Fitting a nanobody to a hydrophobic patch with an acidic rim

A surface that mixes greasy side chains with carboxylates poses an awkward chemical problem. Covering the hydrophobic groups is favorable, but stripping water from the neighboring charges is costly unless they find new partners. This site on a DUF4268 domain-containing protein from Eubacteriales was such a surface, with valines and a tryptophan on a helix, a strand alongside, and acidic residues nearby.

The target sequence was: MFLFRKKEMDIAAAKQFWKWFVENEQWIIDNVSSNGVEVVWAIDAQIKPVFPYFKKELEFQLGFNHGIGKFFFFHFGNKNLISDAQKLDELMPESLRQRWSFVIEK

The starting binder, a 117-residue nanobody, was: QLQLVESGGGLVQAGGSMRLSCAASMMIDKLVMGWHRQAPGKQRELVAKISGGSTDYDDSVKGRFTISRDNTKNTVYLQMNSLKVEDTAVYYCAATPRALWGPFAYWGQGTQVTVSS

Predicted structure:
Amino acid sequence: MFLFRKKEMDIAAAKQFWKWFVENEQWIIDNVSSNGVEVVWAIDAQIKPVFPYFKKELEFQLGFNHGIGKFFFFHFGNKNLISDAQKLDELMPESLRQRWSFVIEK
Amino acid sequence: QLQLVESGGGLVQAGGSMRLSCAASMMIDKLVMGWHRQAPGKQRELVAKISGGSTDYDDSVKGRFTISRDNTKNTVYLQMNSLKVEDTAVYYCAATPRALWGPFAYWGQGTQVTVSS
């Protein structure tokens, strides 16, 4: 007998991702233009465990301009990513929302 | 820090072929990788770029040059066929994160390609 298992976001990893982002926010802002490869791979390492069922590369974009940060998460129509990115957004600390938008994109 | 090292340049006769390699010191999966060239007295120009599964070429090299990547080796290639004297230049490997909009931010030291008639 096979039991259907829902593919699930790792909630603990999602909370750790935001905690890490808060702790490293200034480093991200200071390095996104000059050391962008290191910033991108650091973010990838923290966000990948949030979606353990997703075997392809997660696609995201980010920038910080005029005191405003944007973090784009790309779901490319994947229904599990859409719903789980919304849950990740819901876990975003209010302190980060003052300077950052989390944007879910197709 | 990301470092890029080109190899494979040298002297080749017109009509010949050559393959350039660019070894990266970090994973390249999330990078836009490109080859640029600078001929004597000219500005550096984009020759080819690869981003994810998408490639783009300067019109002067379409059909003759092929950019490719091997993510397991952190290496990007430029296969150059049907070489012409006007392809003579220093060829530079360049990269920028796909996740960040902007110009190429990381550059190799370059490798000389000389095409003789």

All structures and outcomes here were computed rather than measured, and real binding may differ. Residues are numbered sequentially along each chain, without an antibody numbering scheme.

The binder initially relied mostly on two loops. CDR1 lay against the target's helix around Val37 and Trp41, while CDR3 reached from that helix to the target's strand at Phe60, Gln61 and Leu62. Each mutant carried one substitution in the parent sequence, meaning the best design up to that point.

Changing the binder's Lys30 to Ile would probably compromise binding, according to the prediction. This CDR1 lysine had rested against the target's Val40, Trp41 and Asp44, formed salt bridges with Asp44 and Glu57, and hydrogen-bonded to the Leu58 backbone. The mutant could not be placed reliably on the target, plausibly because isoleucine offered hydrocarbon but nothing to replace the charged amine.

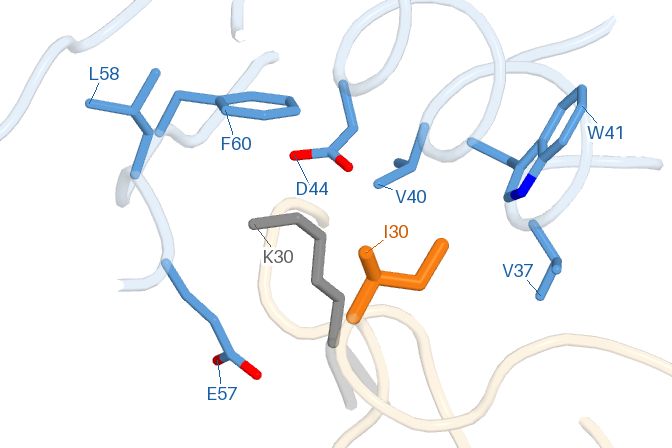
Lys30 to Ile, with the old side chain gray, the new one orange, and target residues including Trp41, Asp44 and Glu57 blue. Only one of the repeated predictions is pictured each time, with dashes for its possible hydrogen bonds; the text goes by what most predictions agree on, which may be fewer bonds.

The Arg98 to Leu mutant, built from the same parent sequence, was predicted to be the weaker binder. In CDR3, arginine had formed a salt bridge with the target's Glu59. No trustworthy arrangement emerged for leucine, but a neutral side chain could not have preserved that pairing.

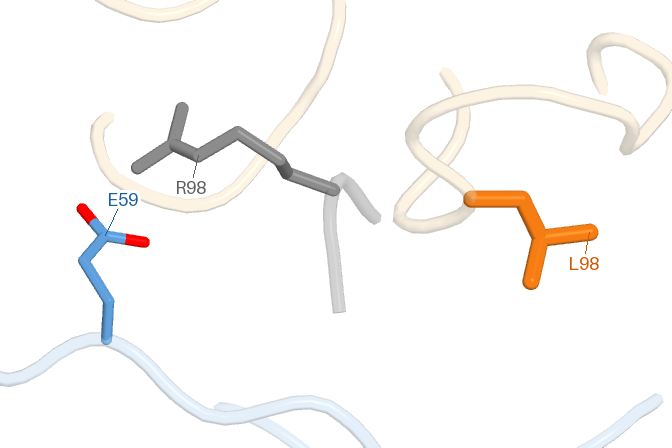
Arg98 to Leu, overlaid on the parent's pose beside target Glu59.

Once Ala99 was changed to Ile, the binder was expected to hold the target more loosely. This CDR3 alanine had tucked against the target's Val40 and Phe60 while its backbone hydrogen-bonded to that of Leu62. The mutant's position was uncertain, though a branched side chain may have pushed the backbones apart.

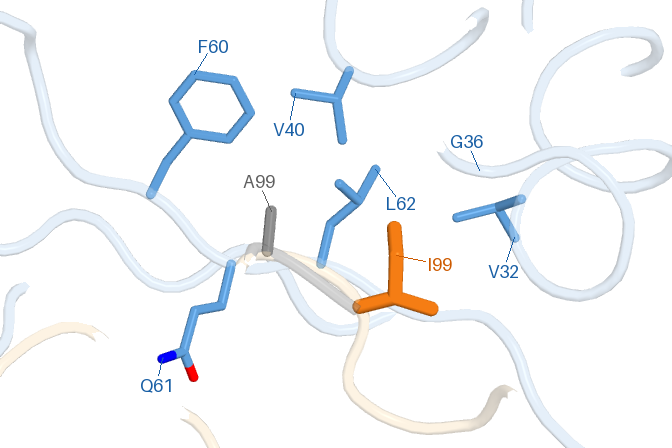
Ala99 to Ile near target Val40, Phe60 and Leu62.

Against the parent sequence, Leu31 to Tyr likely lost on predicted binding. Leucine in CDR1 had leaned on the target's Val37, and the mutant had no dependable bound structure. Perhaps the longer, rigid ring fitted poorly against the helix.

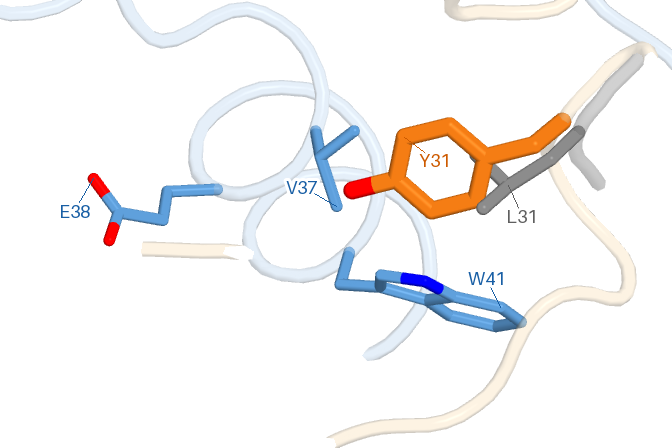
Leu31 to Tyr, overlaid on the parent's pose near target Val37, Glu38 and Trp41.

Replacing Asp29 with Ser was predicted to improve binding. The CDR1 aspartate had touched the target's Trp41 but also held a negative charge close to Glu57. Serine gave up the tryptophan contact and hydrogen-bonded to Glu57, while the binder's Lys30 went from a salt bridge with that glutamate to simple packing. Exchanging repulsion for a hydrogen bond apparently outweighed the losses, and Ser29 entered the parent sequence.

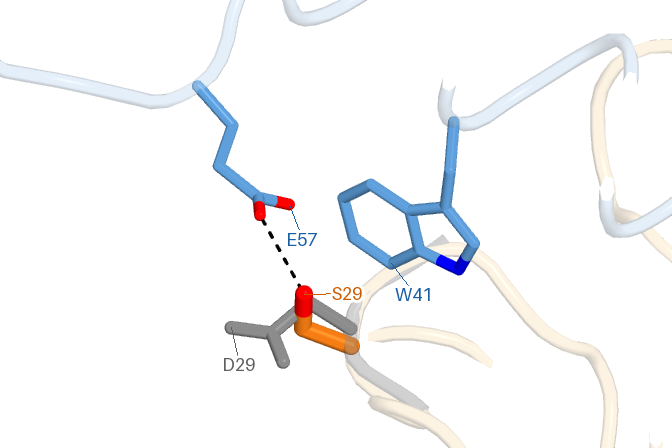
Asp29 to Ser beside target Trp41 and Glu57.

Built from this new parent, the Arg98 to Val mutant was computed to be a far weaker binder. Its placement was unresolved, but valine, like leucine, had no charge to offer the target's Glu59. Both results suggested that the salt bridge mattered.

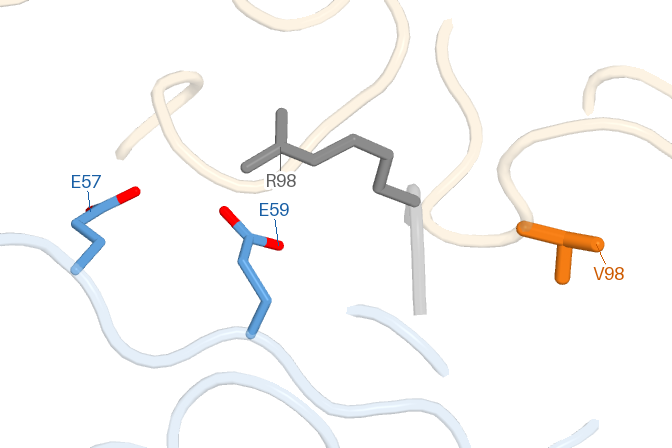
Arg98 to Val, overlaid on the parent's pose beside target Glu59.

With Tyr106 changed to Pro, the binder was expected to bind much more loosely. This CDR3 tyrosine had covered the target's Val37 and hydrogen-bonded to the backbone at Gly36 and Val37. No convincing complex was obtained. Proline lacked both the reach and the hydroxyl, and it may also have distorted the loop.

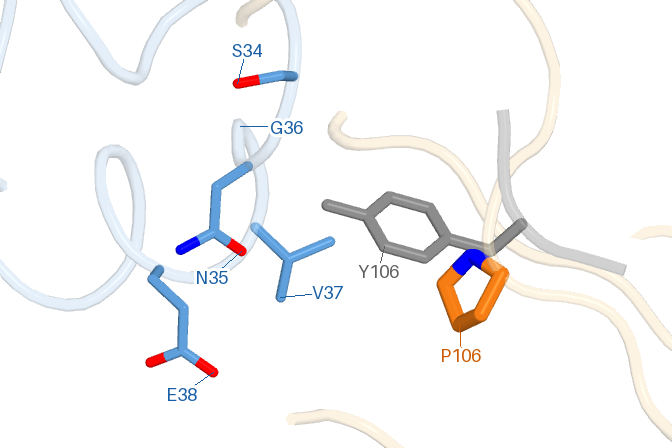
Tyr106 to Pro near target Asn35, Gly36 and Val37.

Met26 to Phe lost heavily to the parent sequence on predicted binding. The CDR1 methionine had lain across the target's Val37 and Glu38. The mutant's contacts could not be established, but a flexible chain may have followed the helix surface in a way that a flat ring could not, although both were hydrophobic.

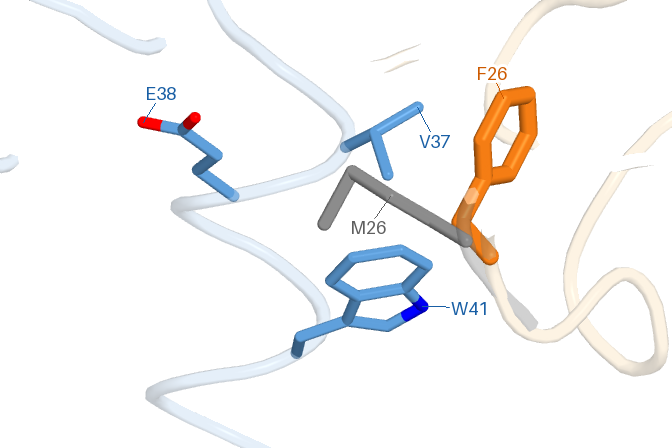
Met26 to Phe near target Val37, Glu38 and Trp41.

Changing Ala99 to Glu was predicted to compromise binding severely. The mutant found no clear seat on the target. Glutamate would have brought bulk and charge to the spot where the binder's methyl group met target Val40 and Phe60, probably disturbing the backbone bond to Leu62 too.

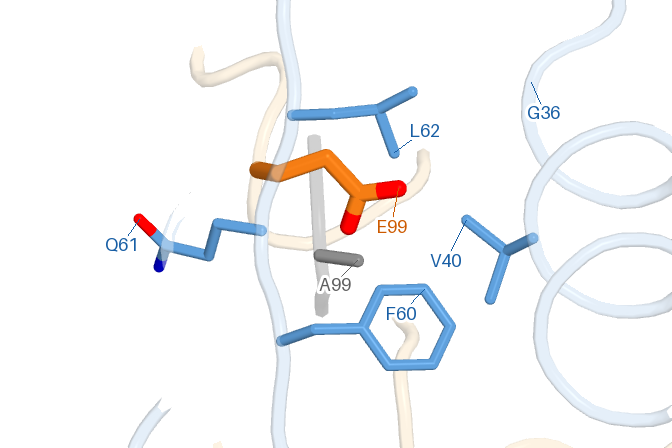
Ala99 to Glu near target Val40, Phe60 and Leu62.

The Trp101 to Arg mutant was modelled as neither appreciably stronger nor weaker than its parent. The CDR3 tryptophan had packed against the target's Gln61 and hydrogen-bonded to it, whereas arginine only grazed it. Those tryptophan contacts therefore seemed to add little net benefit, a reminder that a visible interaction need not be a valuable one. The parent sequence stayed as it was.

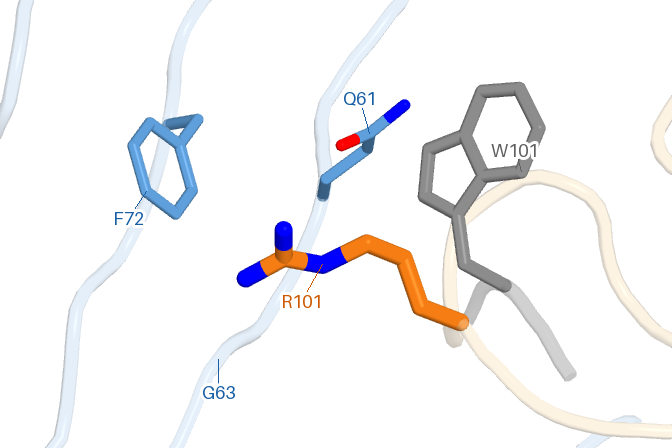
Trp101 to Arg near target Gln61, Gly63 and Phe72.

Once Tyr106 was changed to Leu, the predicted grip on the target became far looser. Leucine only brushed the target's Val37 and could not reproduce tyrosine's hydrogen bonding to the helix backbone. The binder's Lys30 regained its salt bridge with Glu57, without rescuing the mutant. Together with the proline result, this pointed to a need for tyrosine's ring, its hydroxyl, or both.

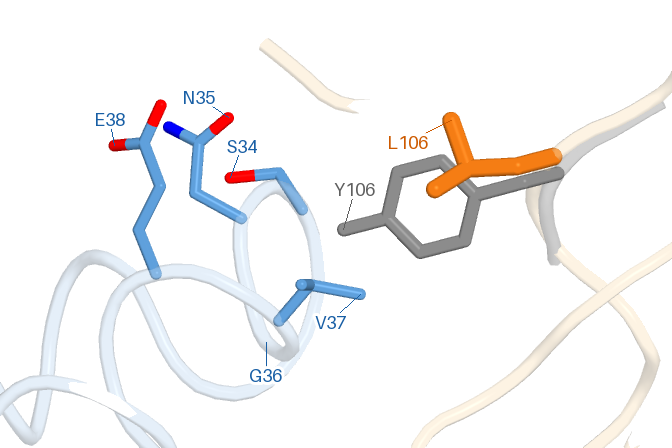
Tyr106 to Leu near target Gly36, Val37 and Glu38.

Against the parent sequence, Ala99 to Gln lost by a wide margin in computed binding. Its bound geometry remained in doubt. Because glutamine is neutral, charge alone could not account for the trouble beside the target's Val40 and Phe60, and size became the likelier common cause.

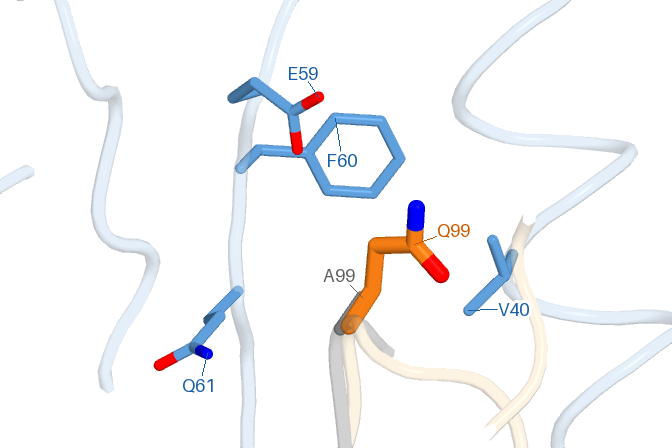
Ala99 to Gln near target Val40, Phe60 and Gln61.

Shortening Leu100 to Val was expected to impair binding greatly. This CDR3 leucine had bridged the target's helix and strand, touching Val32, Gly36, Val40 and Leu62. The mutant could not be positioned with confidence. Valine, one carbon smaller and branched nearer the backbone, probably could not fill the same space.

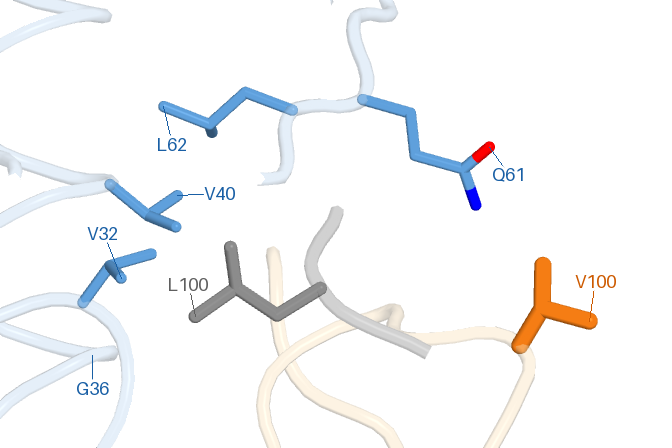
Leu100 to Val, overlaid on the parent's pose among target Val32, Gly36, Val40 and Leu62.

The Trp101 to Leu mutant was predicted to be a stronger binder than its parent. Leucine still packed against the target's Gln61, although the hydrogen bond was gone. The contacts did not explain the gain by themselves. Possibly a compact hydrophobic side chain settled there more easily than bulky tryptophan or long, charged arginine. Leu101 joined Ser29 in the parent sequence.

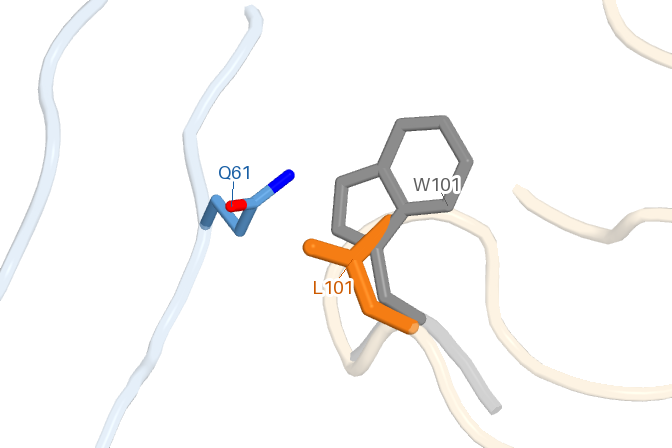
Trp101 to Leu beside target Gln61.

Once Phe104 was changed to Val, the binder was expected to bind more tightly. Neither residue at this CDR3 position kept a consistent contact with the target, but the interface shifted elsewhere. The binder's Leu2 met target Val37, Arg98 gained a backbone hydrogen bond to target Gln61, and Leu101 paired backbone to backbone with target Leu62. Meanwhile, the binder's Lys30, Pro97 and Leu100 lost their packing against Val40, Gly36 and Val32, respectively. The smaller side chain may have let CDR3 settle along the strand, and Val104 was carried forward.

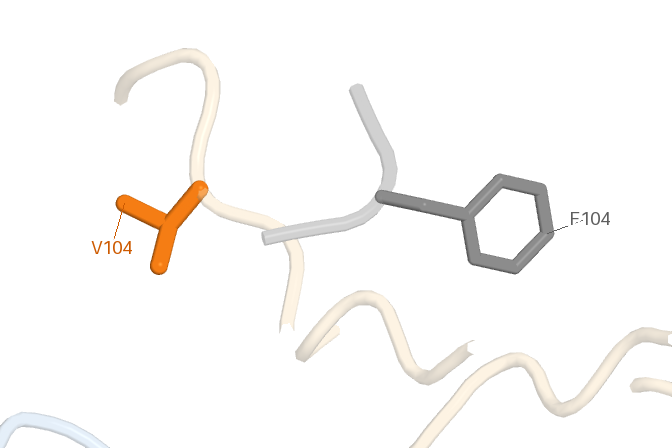
Phe104 to Val, with the old binder overlaid on the new pose and no target residue close enough to draw.

Against this updated parent sequence, Ala99 to Tyr fell far behind on predicted binding. No reliable complex emerged, and a phenol ring presumably had no room where alanine had met the target's Val40 and Phe60. Aliphatic, acidic, amide and aromatic replacements had all fared worse, and all were larger than alanine.

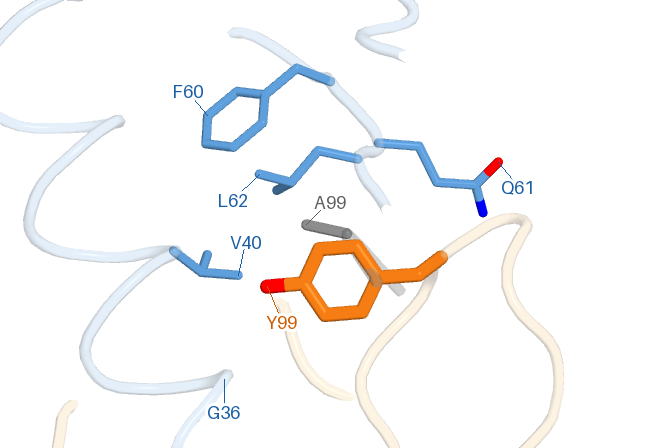
Ala99 to Tyr, overlaid on the parent's pose near target Val40, Phe60 and Leu62.

Replacing Lys30 with Trp was predicted to weaken binding sharply. In this parent, lysine lay against the target's Trp41, Asp44 and Glu57, retaining the Asp44 salt bridge and the hydrogen bond to the Leu58 backbone. Tryptophan's placement was unclear. As with isoleucine, hydrophobic surface seemed a poor exchange for a positive charge among carboxylates.

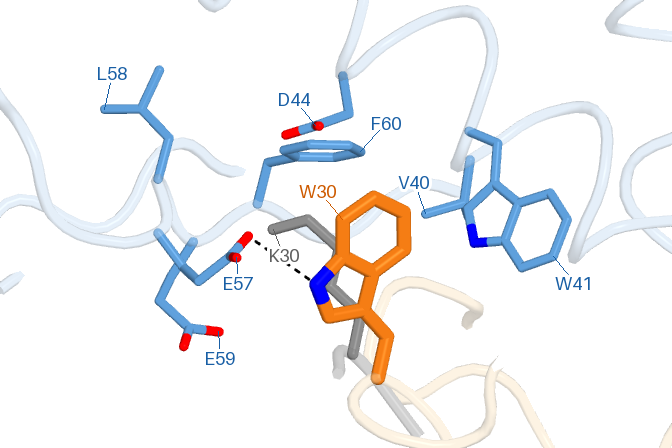
Lys30 to Trp near target Trp41, Asp44, Glu57 and Leu58.

The best design in the series combined Asp29 to Ser, Trp101 to Leu and Phe104 to Val. It ranked far above the start in predicted binding, and its interface was modelled with confidence.

Its sequence was: QLQLVESGGGLVQAGGSMRLSCAASMMISKLVMGWHRQAPGKQRELVAKISGGSTDYDDSVKGRFTISRDNTKNTVYLQMNSLKVEDTAVYYCAATPRALLGPVAYWGQGTQVTVSS

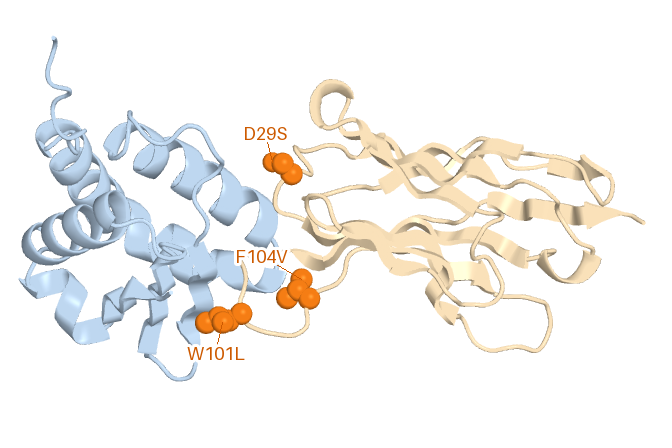
The whole final complex, with the target pale blue, the binder pale orange, and the substituted side chains Ser29, Leu101 and Val104 as orange spheres.

Along the target's acidic rim, the predictions favored positive or neutral polar partners: Lys30 for Asp44, Arg98 for Glu59, and Ser29 for Glu57. Over the target's Val37, they favored the binder's flexible Met26, aliphatic Leu31 and aromatic Tyr106, although that tyrosine showed only packing in the final complex.

Between helix and strand, they favored a tiny side chain at binder position 99 and the full reach of leucine at 100. Leucine also suited position 101, where it finally lay against the target's Gln61, Leu62, Gly63 and Phe72, and the backbones of Ala99 and Leu101 both bonded to that of Leu62. Away from direct contact, valine was preferred to phenylalanine at 104. The binder choices to avoid, on these predictions, were a negative charge at 29, hydrophobic replacements at 30 or 98, aromatic rings at 26 or 31, smaller residues at 100 or 106, and added bulk at 99.